# Fitting a nanobody to blasticidin-S deaminase

Our target was blasticidin-S deaminase from Alphaproteobacteria. The site combined one face of a helix near the start of the chain with neighbouring loops and strands.

Target sequence: MSPDDAALIEAATATLARHYRPLWHTIAAAIRGRDGRIWTGLHLGATVGRLSICAEAVALGRAILEGDGAIDTMVAVRHPKPDEAERTPAVVSPCGACREMILDFDPTAHVIVPSADGSGLRRVPATLLLPVPYRR

Starting nanobody: EVQLVESGGGVVQPGGSLRLSCAASGSISSFLLMAWYRQAPGKQRELVALILSSGSIDSADSVKGRFTISRVNAKDTVYLQMNSLRPEDTALYYCYMIRLRGSNLPAYWGQGTLVTVSS

This is the structural model for those sequences.
Amino acid sequence: MSPDDAALIEAATATLARHYRPLWHTIAAAIRGRDGRIWTGLHLGATVGRLSICAEAVALGRAILEGDGAIDTMVAVRHPKPDEAERTPAVVSPCGACREMILDFDPTAHVIVPSADGSGLRRVPATLLLPVPYRR
Amino acid sequence: EVQLVESGGGVVQPGGSLRLSCAASGSISSFLLMAWYRQAPGKQRELVALILSSGSIDSADSVKGRFTISRVNAKDTVYLQMNSLRPEDTALYYCYMIRLRGSNLPAYWGQGTLVTVSS
Repeated sequence: MSPDDAALIEAATATLARHYRPLWHTIAAAIRGRDGRIWTGLHLGATVGRLSICAEAVALGRAILEGDGAIDTMVAVRHPKPDEAERTPAVVSPCGACREMILDFDPTAHVIVPSADGSGLRRVPATLLLPVPYRR
Repeated sequence: EVQLVESGGGVVQPGGSLRLSCAASGSISSFLLMAWYRQAPGKQRELVALILSSGSIDSADSVKGRFTISRVNAKDTVYLQMNSLRPEDTALYYCYMIRLRGSNLPAYWGQGTLVTVSS
């Protein structure tokens, strides 16, 4: 794992540590732009579930408004819900909606995701995560 | 498997200082994030200060300018220097650390050390 990727995971982890709130803020994301600057985002929970906003989208909004809008690398960290058996936070893959969003904004983006067996992390092209995206 | 032991708590007058220590049973250079939390009676546990493996630090607004987190990797110890203490700083203070293991971020807590600020 590169030092830059470690710094990105640290940024997401720190954001989650500072802001975790059961039900409302359970995932943090971090984006490294092509200029090396890091932008963080926080999951926004909602009473109406389909109105919840992914942490990745919040981070991307910041990267566009304040940075170069590029997604060199993205990562997300999730804290388990209070009623889950697992108590350990983890790096998670983006959901399908976020995979569409990532490719819409940066087709060269990379994402740090768990390996299939959970033993480590991989930095992969976003196109690997969504090889046949939705088209109009 | 990693154990964290806090020390340095006690009773101090307003305006006084204390230094908390958190000794880890293993190398702290392997952790992504090290932090201090506190919990006052009847309140939720809250983050006080954190230090990242990169050396970057942050602290809660309520303690900025008064509390400083630091670490000495050679001693596997994290510190919280608390200055200009106020009665509202009275709490049980916990050491907290997170490491990366595979895709997981296991977290470790100390037992806590009590700080009482009263005249």

Every structure and binding outcome here was computed, and none was measured. Numbering is sequential along each chain and follows no antibody scheme.

The nanobody's binding loops divided the work: CDR1 and CDR2 met the helix, while CDR3 reached across the loops and strands. Each candidate added mutations to the best nanobody so far, the incumbent. Mutated residues always belonged to the nanobody, and the partners they touched to the target.

## L to E at position 52, L to V at position 100

We began with two leucines: L52 in CDR2 lay against E10 and A14, and L100 in CDR3 against M1 and L121. Replacing them hurt predicted binding badly. E52 lost A14 and sat beside the negative E10, while V100 lost L121. Charge repulsion and thinner packing may both have contributed.

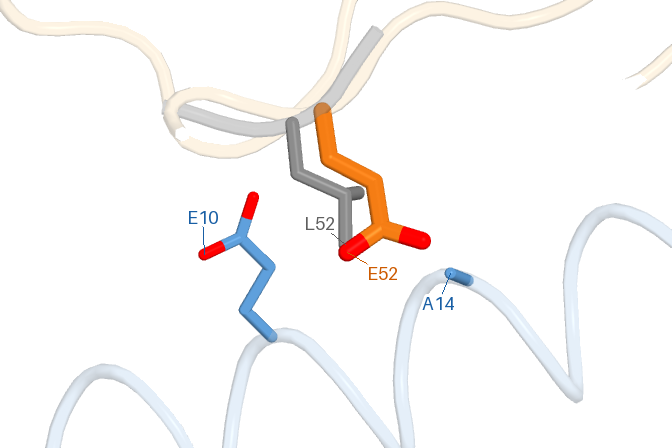
L to E at position 52, with the old side chain gray, the new one orange, and target E10 and A14 blue. These views use one predicted model apiece and draw its polar contacts as dashes; only those that persist from model to model count as bonds in the text.

## S to T at position 103, N to G at position 104

In CDR3, S103 touched P114 and formed a backbone hydrogen bond with V91, while N104 rested on T88. After these mutations, predicted affinity was lower. T103 reached G118 and G120 but lost the V91 bond, and nanobody positions 104 and 106 both released T88. A branched residue beside a flexible glycine may have shifted the loop.

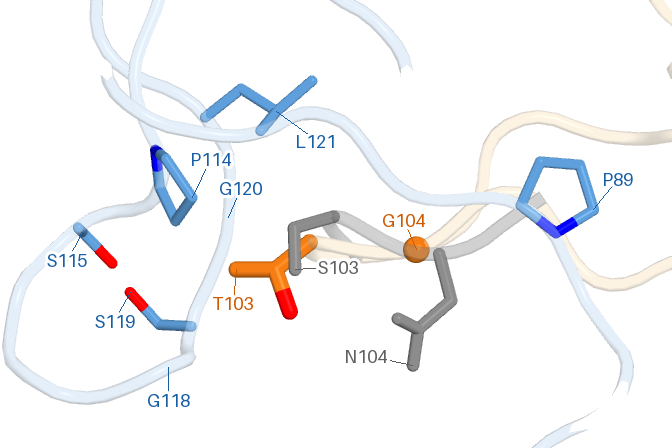
S to T at position 103 and N to G at position 104, near target P89, P114 and G120.

## S to A at position 103, N to K at position 104

The same serine, beside V91 and P114, now became alanine, and the asparagine on T88 became lysine. Modelled binding was judged better, and this candidate became the incumbent. The backbone bond and packing partners were unchanged, so the contacts did not explain the gain.

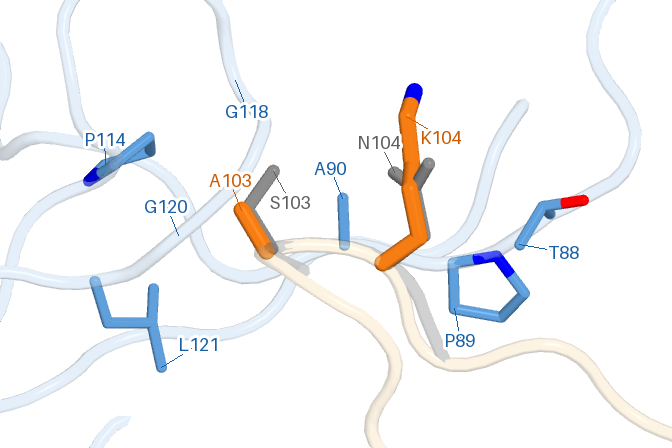
S to A at position 103 and N to K at position 104, near target T88 and P114.

## L to E at position 52, S to K at position 53

Back in CDR2, L52 covered E10 and A14, and S53 hydrogen-bonded to E10. This candidate's expected affinity roughly equalled the incumbent's, and it was not kept. E52 still faced E10, but retained A14 and formed a salt bridge with R18; K53 only grazed E10. The bridge and the added positive charge may have offset the repulsion.

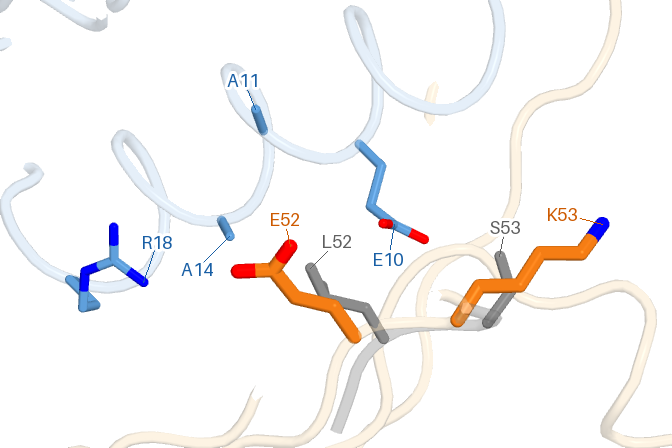
L to E at position 52 and S to K at position 53, near target E10, A14 and R18.

## A to N at position 103, K to V at position 104

The incumbent's A103 bonded to the V91 backbone and touched P114, while K104 lay on T88. The predicted consequence of replacing them was a loss in binding. N103 and V104 preserved those interactions, leaving the cause unclear.

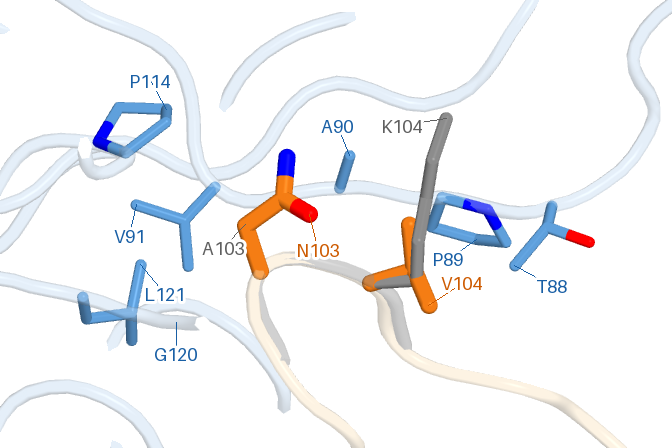
A to N at position 103 and K to V at position 104, near target T88, V91 and P114.

## A to T at position 103, K to N at position 104

Next, threonine replaced the alanine beside V91 and P114, and the lysine on T88 reverted to asparagine. This hurt computed binding greatly. T103 kept its predecessor's partners and added G120 and L121, but N104 only brushed the target. The starting design had held T88 with that same asparagine, so threonine's bulk plausibly displaced the loop.

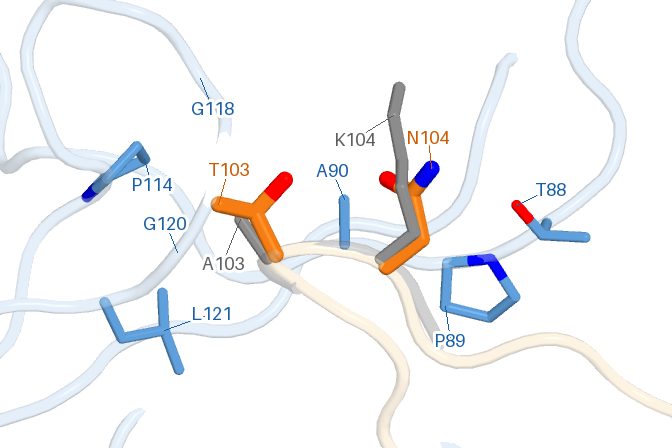
A to T at position 103 and K to N at position 104, near target T88, P114, G120 and L121.

## L to F at position 50, L to I at position 105

L50 in CDR2 leaned on R18. L105 in CDR3 nestled among V77, P89 and A90, its backbone hydrogen-bonded to that of P89. After both mutations, predicted affinity was far lower. The nanobody could not be placed reliably, so no new contacts could be interpreted.

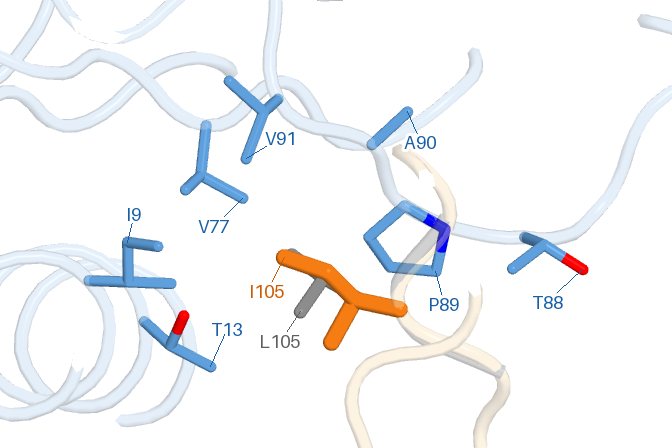
L to I at position 105, near target V77, P89 and A90.

## K to R at position 104, L to V at position 105

This candidate kept a positive charge beside T88 and shortened the leucine touching V77, P89 and A90. Its modelled binding was judged far worse. No dependable complex emerged. Valine, which branches next to the backbone, may have lacked the necessary reach, although arginine could have shared the blame.

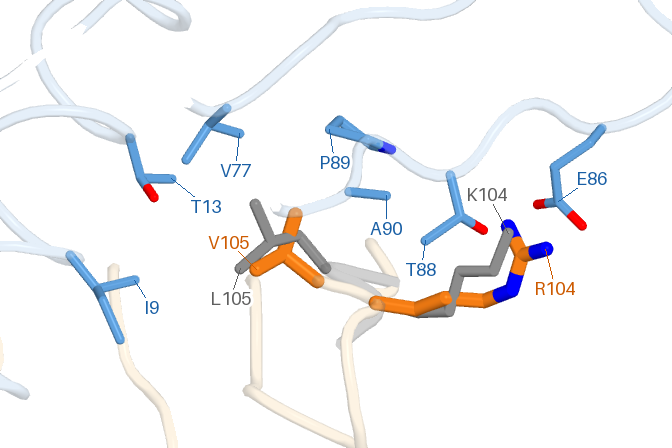
K to R at position 104 and L to V at position 105, near target V77, E86, T88 and P89.

## L to Q at position 52, G to N at position 102

L52 sat against E10 and A14, while G102 in CDR3 skimmed S119, G120 and L121. With amides at both positions, expected affinity trailed the incumbent's. Yet Q52 kept both partners, N102 met S119, and nanobody K104 gained A90. Perhaps burying polar groups cost more than the extra contact returned.

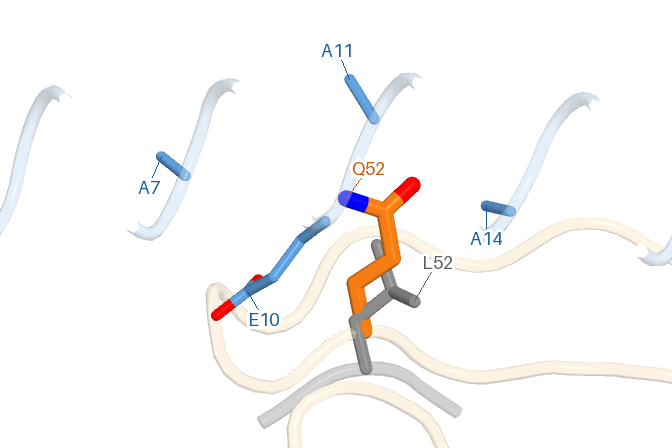
L to Q at position 52, near target E10 and A14.

## L to Y at position 32, S to R at position 59

In the incumbent, L32 in CDR1 lightly touched I9, E10 and T13, and S59 in CDR2 grazed R18. Enlarging both brought a predicted loss in binding. Y32 settled against I9 and E10, while R59 found no stable partner. Positive charge near target R18 may have been unwelcome, but its effect was not isolated.

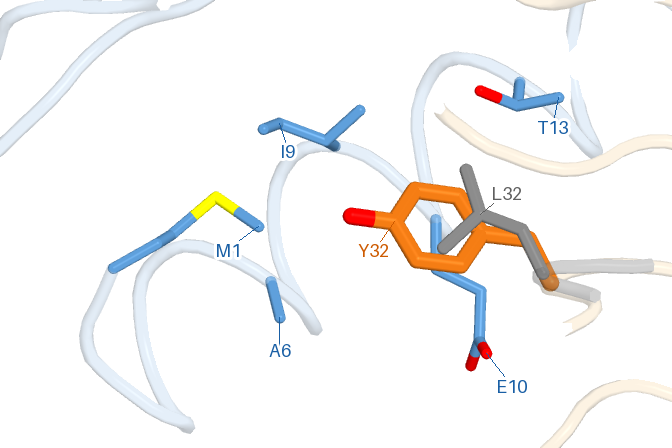
L to Y at position 32, near target I9, E10 and T13.

## L to F at position 33, L to H at position 105

L33 in CDR1 covered T13 and A14, and L105 occupied the patch formed by V77, P89 and A90. Introducing rings at both positions severely hurt predicted binding. The resulting arrangement was uncertain, though a polar histidine plausibly suited that nonpolar patch poorly.

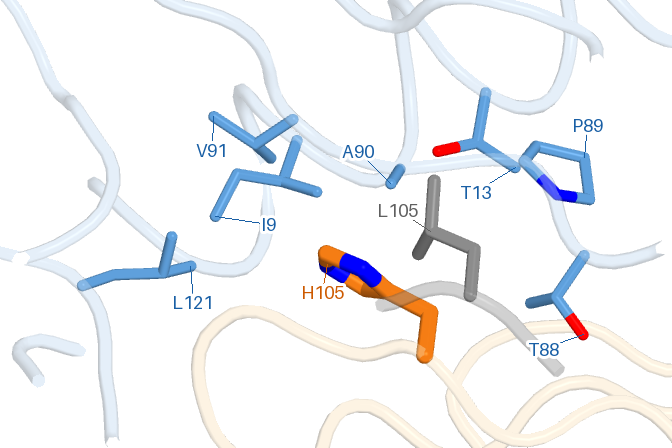
L to H at position 105, near target P89, A90 and V91.

## D to E at position 58, S to L at position 59

D58 in CDR2 lay against R18 in a salt bridge, with S59 just brushing the same arginine. After the mutations, computed affinity was lower. E58 lost the bridge, L59 made no lasting contact, and nanobody L50 slipped off R18. The bridge apparently depended on side-chain length as well as charge.

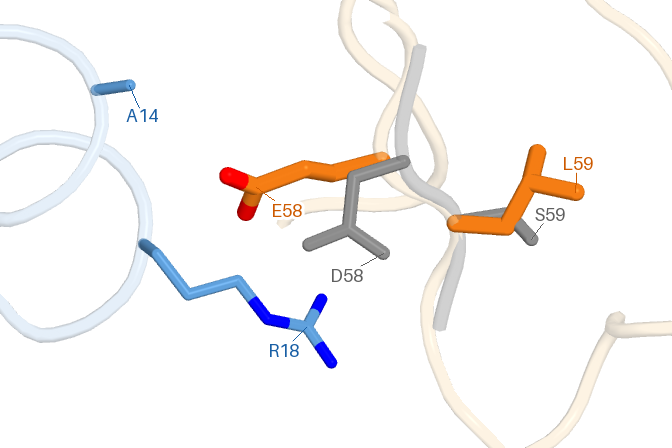
D to E at position 58 and S to L at position 59, near target A14 and R18.

## L to V at position 100, L to I at position 105

L100 spanned M1 and L121, and L105 contacted V77, P89 and A90. Both replacements were hydrophobic, and modelled binding was judged far worse, with no trustworthy placement. Every candidate altering position 105 had fared this way, which suggested that leucine's shape mattered, although it was never changed alone.

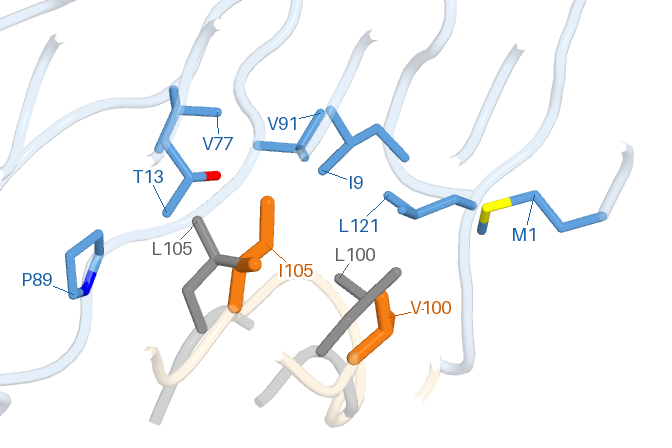
L to V at position 100 and L to I at position 105, near target M1, V77, P89 and L121.

## L to I at position 32, I to V at position 98

L32 had only glancing contact with I9, E10 and T13, while I98 in CDR3 pressed on T13. This candidate's predicted affinity exceeded the incumbent's, and both mutations were carried forward. I32 now packed against E10 and T13 as V98 eased away from T13. Together they may have seated the helix more comfortably.

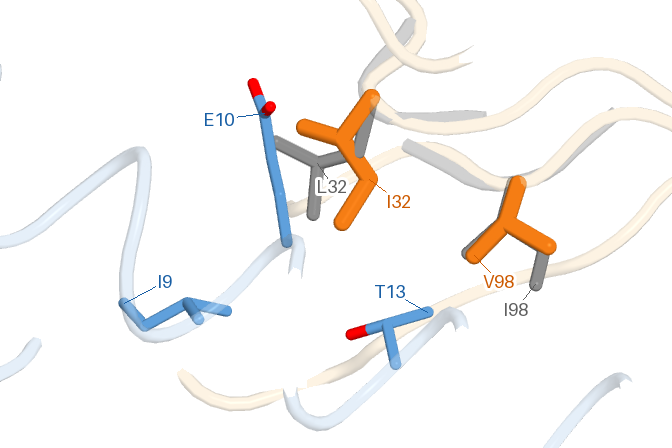
L to I at position 32 and I to V at position 98, near target I9, E10 and T13.

## S to K at position 53, A to E at position 107

S53 hydrogen-bonded to E10, whereas A107 in CDR3 had no regular partner. The predicted consequence was a gain in binding, giving us a new incumbent.

E107 hydrogen-bonded to H79 and rested on P89. K53 scarcely met E10, but nanobody S54 took over the hydrogen bonding. Meanwhile, nanobody I32 lost E10, and K104 lost a salt bridge it had been making with target E86. The new link to H79 was a plausible source of the gain, though neither mutation was tested alone.

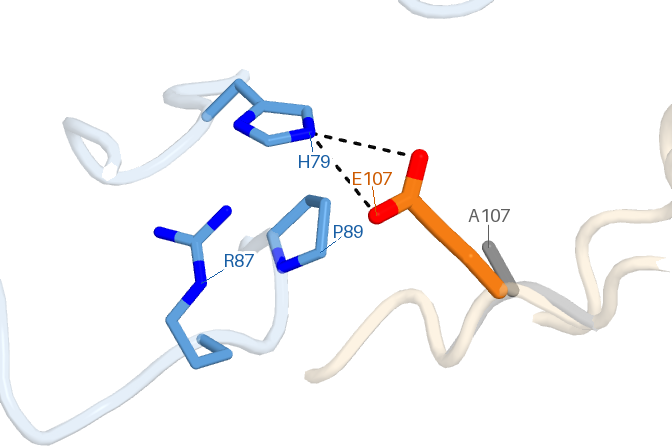
A to E at position 107, near target H79, R87 and P89.

## G to L at position 102, P to I at position 106

G102 skirted S119, G120 and L121, and P106 sat on T88. Replacing them neither helped nor hurt predicted binding appreciably, so the incumbent stayed. L102 engaged G120 while I106 loosened from T88. Elsewhere in the nanobody, K104 regained target E86, L100 traded M1 for I9, and E107 lost its bond to H79. These changes may have cancelled out.

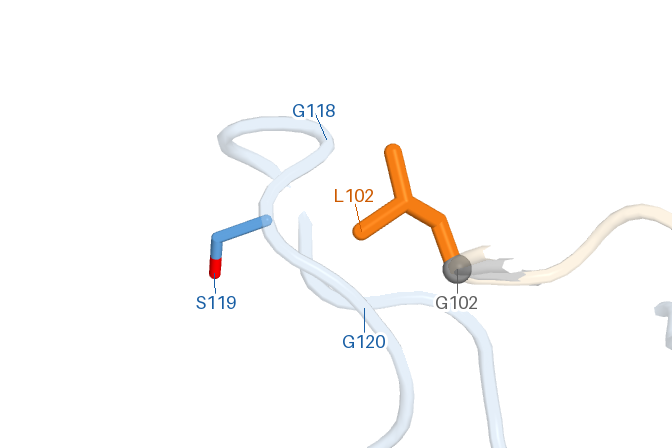
G to L at position 102, near target G118, S119 and G120.

## L to A at position 33, L to I at position 52

Both leucines lay on the helix, L33 against T13 and A14, and L52 against E10 and A14. After the mutations, expected affinity was lower. A33 had no steady partner, I52 only grazed the helix, and nanobody E107 lost its bond to H79. New packing elsewhere, against target I9, T13 and A17, apparently could not compensate.

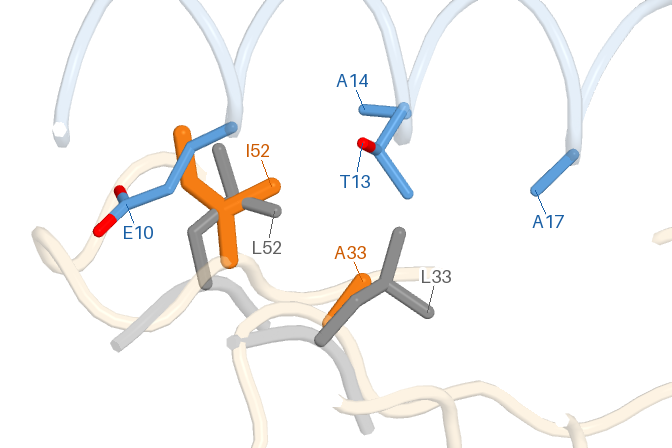
L to A at position 33 and L to I at position 52, near target E10, T13, A14 and A17.

## What this target wanted

The best design carried six mutations, giving I32, K53, V98, A103, K104 and E107. Its predicted binding was far better than the starting nanobody's, and its interface was modelled with confidence.

Final sequence: EVQLVESGGGVVQPGGSLRLSCAASGSISSFILMAWYRQAPGKQRELVALILKSGSIDSADSVKGRFTISRVNAKDTVYLQMNSLRPEDTALYYCYMVRLRGAKLPEYWGQGTLVTVSS

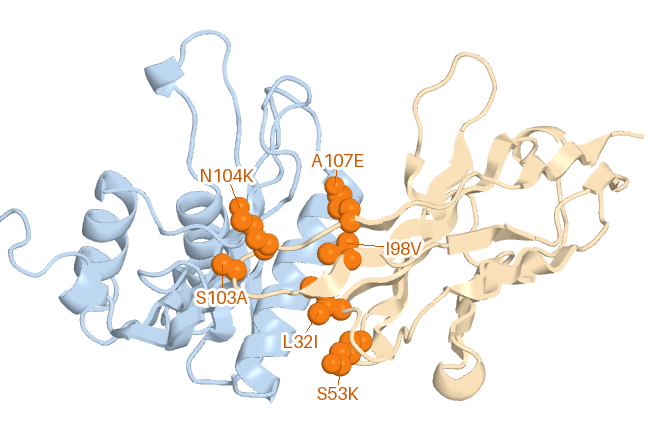
The final complex, with the target pale blue, the nanobody pale orange, and side chains differing from the start as orange spheres.

Along the target helix, the predictions favored aliphatic side chains, with nanobody I32, L33, L50 and L52 covering E10, T13 and A14. Around them, nanobody S54 hydrogen-bonded to E10 and Y37 to the backbone of A17, while L47 and the short, acidic D58 held target R18.

In CDR3, they favored leucine at 100 against M1 and L121, and especially at 105 against V77, P89 and A90. A small A103 and L105 made backbone bonds to target V91 and P89, K104 and P106 rested on T88, and glutamate at 107 reached H79.

Because mutations came in pairs, individual preferences remained inferences. With that caution, the predictions argued against replacing nanobody L105, putting threonine or asparagine at 103, shortening L33 or L100, lengthening D58, or placing an uncompensated negative charge beside target E10.